Interviewer: How does an antibody grip a largely helical surface where oily side chains lie beside acidic ones that prefer water? That is the problem posed by this site on YneJ, a transcriptional regulator from Gammaproteobacteria.

The target sequence is: MDLTQLEMFNAVAEAGSITQAAAKVHRVPSNLTTRLRQLETELGVDLFIRENQRLRLSPAGHNFYAIANKFSR

The starting antibody Fv is: VH: QVQLQQSGPRLVRPSQTLSLTCAISGDSVNTNLVGWSWIRQSPSRGLEWLGRTLYLGGWENKYAVSVESRITVNPDTSRNQFTLQLNSVTPEDTALYYCARIRHEDNYKGPFDYWGQGTLVTVSS VL: QSALTQPASVSGSPGQSITISCTGTSSNIGGGYPVHWYQQHPDKAPKVLLYETRPYSSGVSSRFSGSKSGNTASLTISGLQAEDQADYHCQSLDPNKERVFGGGTKLTVL

Co-folded model of the target and the binder:
Amino acid sequence: MDLTQLEMFNAVAEAGSITQAAAKVHRVPSNLTTRLRQLETELGVDLFIRENQRLRLSPAGHNFYAIANKFSR
Amino acid sequence: QVQLQQSGPRLVRPSQTLSLTCAISGDSVNTNLVGWSWIRQSPSRGLEWLGRTLYLGGWENKYAVSVESRITVNPDTSRNQFTLQLNSVTPEDTALYYCARIRHEDNYKGPFDYWGQGTLVTVSS
Amino acid sequence: QSALTQPASVSGSPGQSITISCTGTSSNIGGGYPVHWYQQHPDKAPKVLLYETRPYSSGVSSRFSGSKSGNTASLTISGLQAEDQADYHCQSLDPNKERVFGGGTKLTVL
Repeated sequence: MDLTQLEMFNAVAEAGSITQAAAKVHRVPSNLTTRLRQLETELGVDLFIRENQRLRLSPAGHNFYAIANKFSR
Repeated sequence: QVQLQQSGPRLVRPSQTLSLTCAISGDSVNTNLVGWSWIRQSPSRGLEWLGRTLYLGGWENKYAVSVESRITVNPDTSRNQFTLQLNSVTPEDTALYYCARIRHEDNYKGPFDYWGQGTLVTVSS
Repeated sequence: QSALTQPASVSGSPGQSITISCTGTSSNIGGGYPVHWYQQHPDKAPKVLLYETRPYSSGVSSRFSGSKSGNTASLTISGLQAEDQADYHCQSLDPNKERVFGGGTKLTVL
């Protein structure tokens, strides 16, 4: 995982919204959606759950958040 | 240095379960973001990824669609190994079986960077 | 049927450069997923050769390099040597099939 992918993941995890996260990381929403889908495909694990038009971390997503940010420090 | 040592029977009868073991040294089966895979090779299909177990704060398993109804990959942290179980085998499952590591901590885009020695499994009466 | 297409064989003479192609689809290579290359000598396990376009480690000669454009990746071996005679496999990721391999290419050094 490159730093750009982790930055995008963190932004979505923290914002709960593709639109808000895209603004924060200065990307268009479609690019952010594509990069997160690629991350999940490459890892082979669903990191987000869609609920009531919002995104939240799956159980695996919470673990990934904690572990990946430990290594990027 | 990471090394993967395979073991298991080389002859399996049709309809039985193929079971192989891959022992790991130089790494831990429960290293975060590291995947442990089974891959097989045959003249007709070449290299074919079958499935893997991945430790990500808990165990996440993924299997190839072609075998997902018959396959289980199990980690064993106490013995630092992982196993393949492939149920209901047929002669089409005859192949050279490898275990291999995918390194995920470096981008999960990583290749299979360490391989076991291979086990030729024949499925025949 | 391999998800990625490679030529069945390629040959070259010592000192020459050769290229092995690996063609996928817009869902794998063309979708921006990485391509890796493995070298496999007879009766040996595959050994990782390239991470995308570059040698995986310092143990892999800089004579090996890769490129990727559109749906096609290529492995180039410059300064061909007898020990390069082996099978070469490409590998990528497909959202529908996970890790996918090419059918392999047998390189013969004349």

Designer: The structures and binding effects here all come from prediction, and none is measured. Binder residues carry HC or LC, for heavy or light chain, and unlabelled residues belong to the target. Numbering runs sequentially along each chain. Each variant is compared with the parent sequence, meaning the best design so far.

Interviewer: HC N107 rests against target M1 and D2 and hydrogen-bonds to the D2 backbone. Does HC N107Y reduce the binder's hold?

Designer: No, the predicted hold is about the same, and the parent sequence stays. Tyrosine touches only M1, which suggests the D2 contacts are dispensable here.

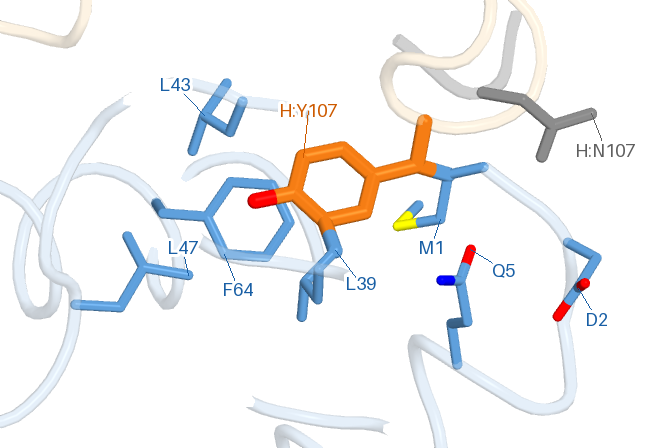
HC N107Y is shown with the old side chain gray, the new one orange and target residues, including M1 and D2, blue. These views use one predicted model apiece and draw its polar contacts as dashes; some don't hold up in repeat predictions, and the text doesn't count them.

Interviewer: HC G110 has no stable target contact. I need a binder at least as good as the parent sequence. Does HC G110A clear that bar?

Designer: Yes, it is predicted to surpass it, and the swap is kept. Alanine makes no stable contact either, but HC H104 now meets L43, while HC L56 loses its packing against N63. Being less flexible than glycine, alanine may steady the third heavy-chain loop.

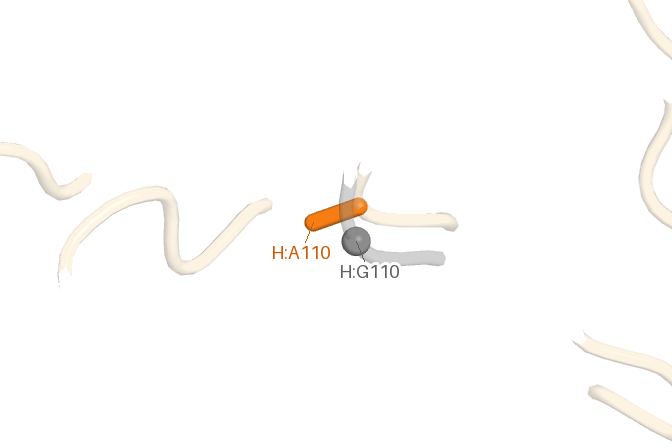
HC G110A is shown with no target residue near enough to draw.

Interviewer: LC Y33 lies against Q38 and T41 and hydrogen-bonds to T41. Is LC Y33T expected to increase affinity?

Designer: No, a decrease is expected. Threonine makes no lasting contact, and new hydrogen bonds from the heavy chain to E42 apparently do not compensate. It has a hydroxyl but is probably too short to reach the helix.

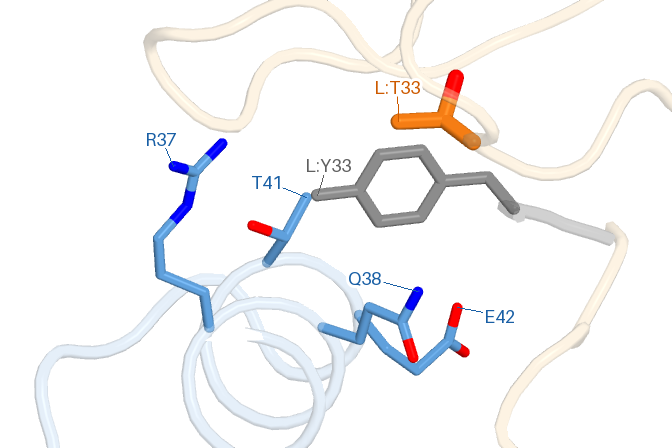
LC Y33T appears beside target R37, Q38, T41 and E42.

Interviewer: Say whether LC Y33R, replacing that same ring at Q38 and T41, hurts or helps binding.

Designer: It hurts predicted binding. Arginine reaches T41 but loses the hydrogen bond and the Q38 contact. Length alone seems a poor substitute for a flat ring tipped with a hydroxyl.

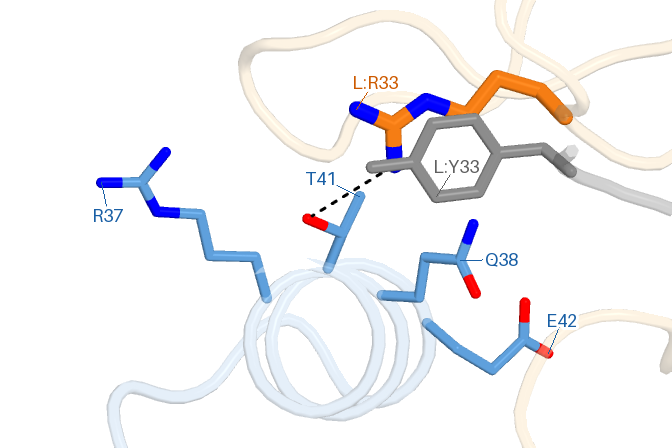
LC Y33R appears beside target R37, Q38, T41 and E42.

Interviewer: HC E60 touches V45. Does HC E60Y weaken or strengthen the association?

Designer: It strengthens the modelled association and joins the parent sequence. Tyrosine keeps V45, adds A60 and hydrogen-bonds to N63. Elsewhere, HC H104 bonds to E42 and the HC E105 backbone to that of M1. A ring probably covers these small nonpolar side chains better than a carboxylate, which is costly to take out of water.

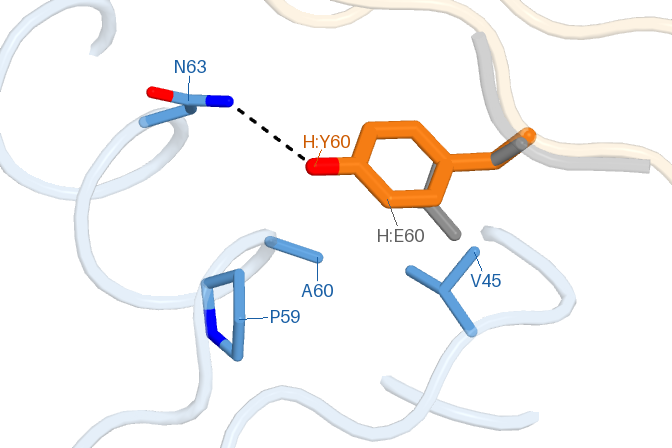
HC E60Y is drawn with target V45, P59, A60 and N63.

Interviewer: LC K97 lies along T41, G44 and V45 and forms a salt bridge with D46. Does LC K97R loosen the hold?

Designer: No, the computed hold is essentially unaffected, so lysine stays. Arginine loses V45 but preserves T41, G44 and the salt bridge. Either long, positive side chain seems to serve.

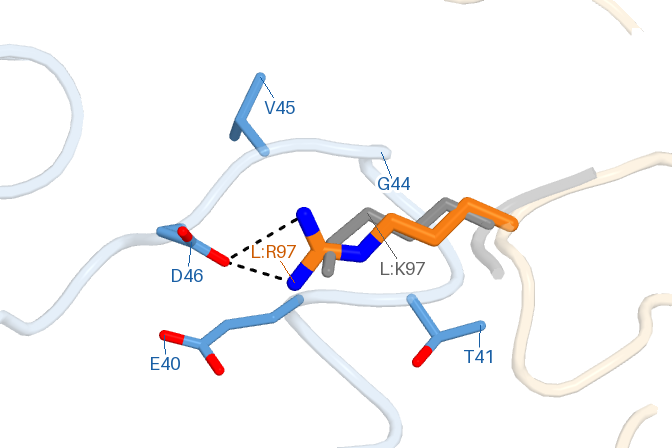
LC K97R is drawn with target T41, G44, V45 and D46.

Interviewer: LC R99 engages E42 through a salt bridge and a hydrogen bond to its backbone. Does LC R99Q at least match the parent sequence?

Designer: No, it is predicted to fall short. Glutamine has no stable target contact, and HC H104 also loses its hydrogen bond to E42. The combined losses around that glutamate may be the cause.

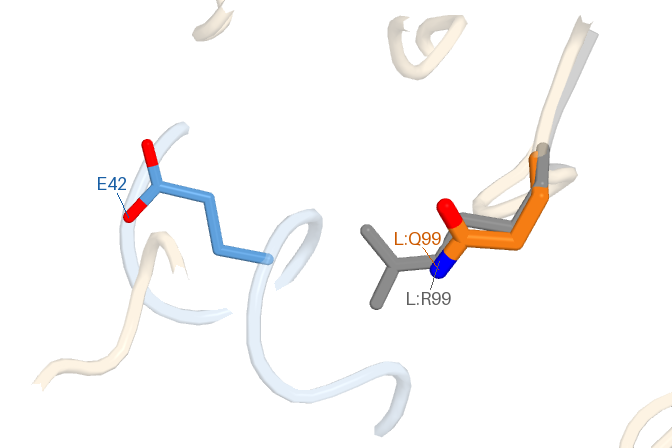
LC R99Q is shown near target E42.

Interviewer: Is LC R99H, replacing the same arginine at E42, expected to increase affinity?

Designer: No, little change is expected, and arginine stays. Histidine also lacks stable contacts, so losing the salt bridge cannot alone explain the glutamine result. Here HC H104 keeps its bond and HC R52 gains packing against G44, but the contacts do not settle the difference.

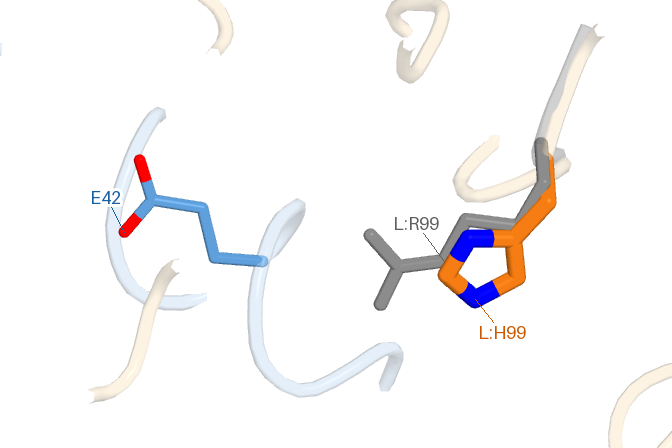
LC R99H is shown near target E42.

Interviewer: With HC Y60 now present, LC Y33 still touches Q38 and bonds to T41. Does LC Y33T hurt or help in this background?

Designer: It hurts predicted binding badly. Threonine again loses the ring's contacts, and LC K97 slips off V45. The heavy-chain gain apparently cannot stand in for this tyrosine.

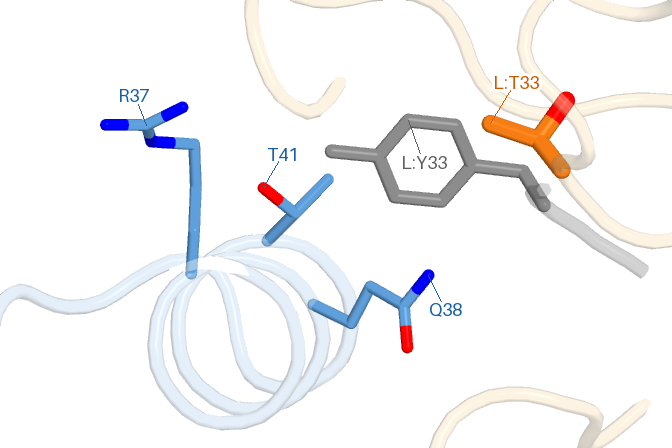
LC Y33T appears with target R37, Q38 and T41.

Interviewer: Does LC Y33D, putting an acid in place of the ring at Q38 and T41, weaken or strengthen the association?

Designer: It greatly weakens the modelled association. Aspartate makes no lasting contact, and hydrogen bonds elsewhere to Q38, E42 and N63 disappear. It is probably too short, and its charge may be unwelcome near E42.

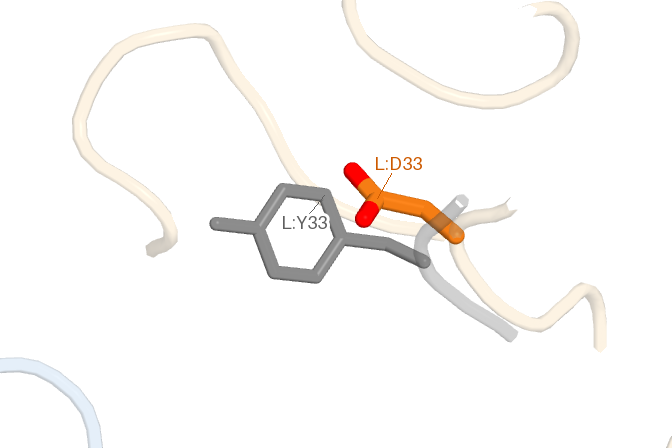
LC Y33D is shown with the old binder laid onto the new pose and no target residue near enough to draw.

Interviewer: Back to the lysine that spans T41, G44 and V45 and pairs with D46. Does LC K97I reduce the hold?

Designer: Yes, the predicted hold is sharply reduced. The variant cannot be placed reliably on the target, so its contacts are unknown. Since arginine is tolerated, lost charge and reach are plausible causes.

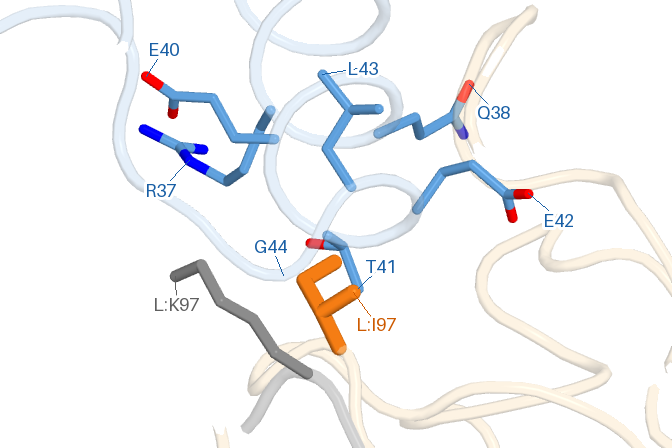
LC K97I is laid onto the earlier design's pose, near target E40, T41 and G44.

Interviewer: HC D106 only grazes M1 and D2. Is HC D106I at least as good as the parent sequence?

Designer: Yes, it is predicted to be better and is carried forward. Isoleucine nestles against L3, L6 and F71, and HC L33 gains M1. Covering this oily patch, which suits aspartate poorly, probably outweighs the loss of two hydrogen bonds to E42.

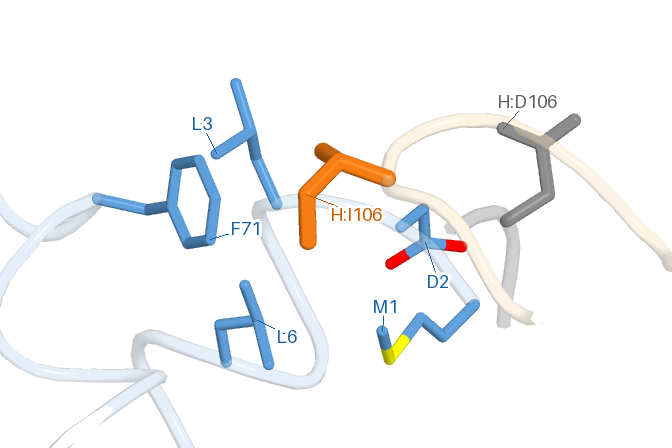
HC D106I is drawn with target M1, D2, L3, L6 and F71.

Interviewer: LC P95 just brushes T41. Is LC P95S expected to raise affinity?

Designer: No real change is expected, so the parent sequence stands. Serine brushes T41 just as lightly, suggesting that this position contributes little directly.

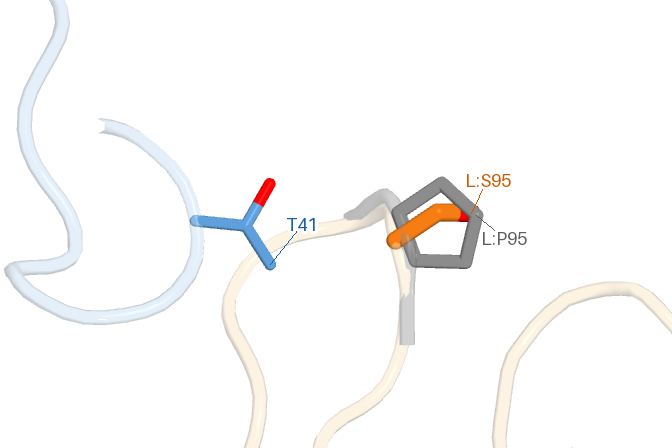
LC P95S appears beside target T41.

Interviewer: HC H104 sits against E42 and L43. Say whether HC H104K hurts or helps.

Designer: It hurts computed binding severely. Lysine touches both residues but forms no salt bridge with E42. Meanwhile, HC I106 loses L3, HC L54 loses V45 and LC Y33 loses its bond to T41. The histidine ring may support the surrounding interface in a way a flexible chain cannot.

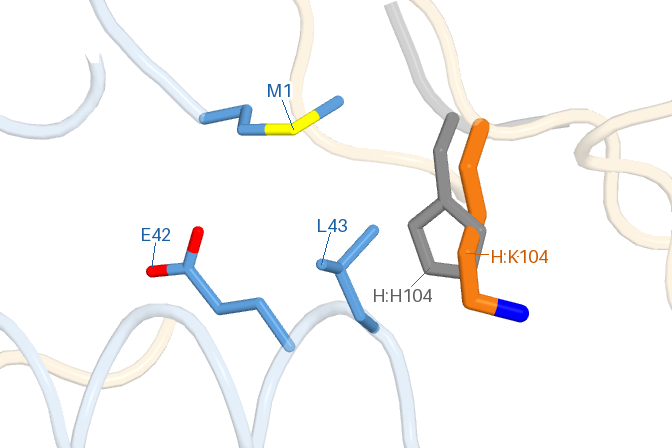
HC H104K is drawn with target M1, E42 and L43.

Interviewer: LC P34 has no stable target contact, and LC P95 skims T41. Do LC P34Y and LC P95S together weaken or strengthen the association?

Designer: They strengthen the predicted association, and both are kept. Neither position changes its own contacts, though HC N107 gains a hydrogen bond to the L3 backbone. The serine alone is neutral, which points toward the tyrosine, but the pair may act together. The contacts give no clear mechanism.

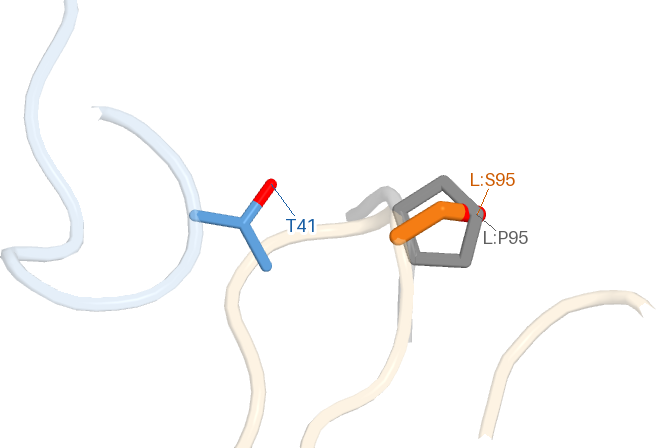
LC P95S, one of the paired swaps, appears beside target T41.

Interviewer: HC I106 fits against L3, L6 and F71. Does HC I106Y reduce the hold?

Designer: Yes, the modelled hold is much reduced. Tyrosine lies against F64 and A68 instead, and contacts shift across the heavy chain. The ring is probably too bulky for the spot that isoleucine fills.

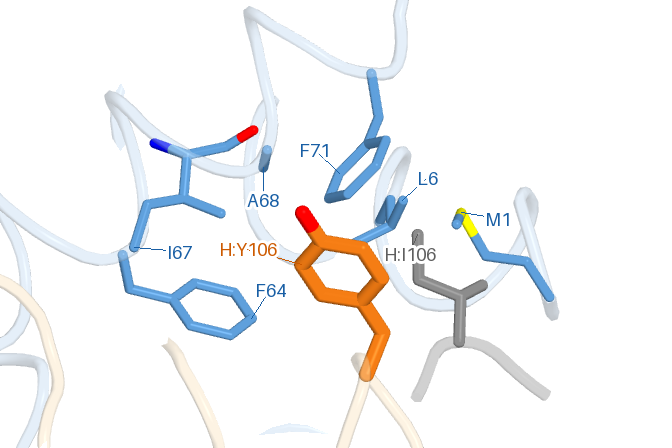
HC I106Y is shown with the old binder laid onto the new pose, near target L6, F64, A68 and F71.

Interviewer: Which design ranks best overall?

Designer: The one carrying HC E60Y, HC D106I, HC G110A, LC P34Y and LC P95S. It is predicted to bind far better than the start, and its interface is modelled with confidence.

Its sequence is: VH: QVQLQQSGPRLVRPSQTLSLTCAISGDSVNTNLVGWSWIRQSPSRGLEWLGRTLYLGGWYNKYAVSVESRITVNPDTSRNQFTLQLNSVTPEDTALYYCARIRHEINYKAPFDYWGQGTLVTVSS VL: QSALTQPASVSGSPGQSITISCTGTSSNIGGGYYVHWYQQHPDKAPKVLLYETRPYSSGVSSRFSGSKSGNTASLTISGLQAEDQADYHCQSLDSNKERVFGGGTKLTVL

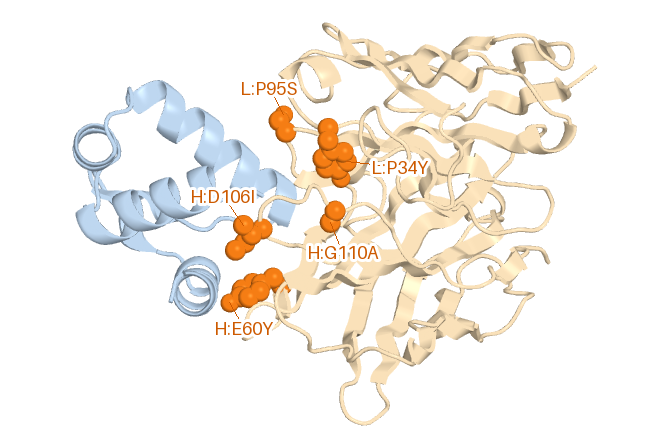
The whole final complex shows the target in pale blue, the binder in pale orange and the side chains that differ from the start as orange spheres.

Interviewer: What does this target want from a binder?

Designer: The predictions favor a branched, nonpolar side chain at HC 106 against L3, L6 and F71. They favor tyrosine where packing and hydrogen bonding combine, at HC 60 by V45, A60 and N63, and at LC 33 by Q38 and T41. They also favor a long, positive side chain at LC 97 for D46, histidine at HC 104, and arginine or histidine at LC 99. Without direct contacts, alanine at HC 110 appears to help, as does tyrosine at LC 34 when paired with LC S95. HC L33 and HC L56 cover the F64 region and HC R52 bonds to the target backbone, though no variant tests them.

The predictions argue against threonine, aspartate or arginine at LC 33, isoleucine at LC 97, glutamine at LC 99, lysine at HC 104 and tyrosine at HC 106. Matching charge or oiliness seems to pay only when the side chain's shape fits too.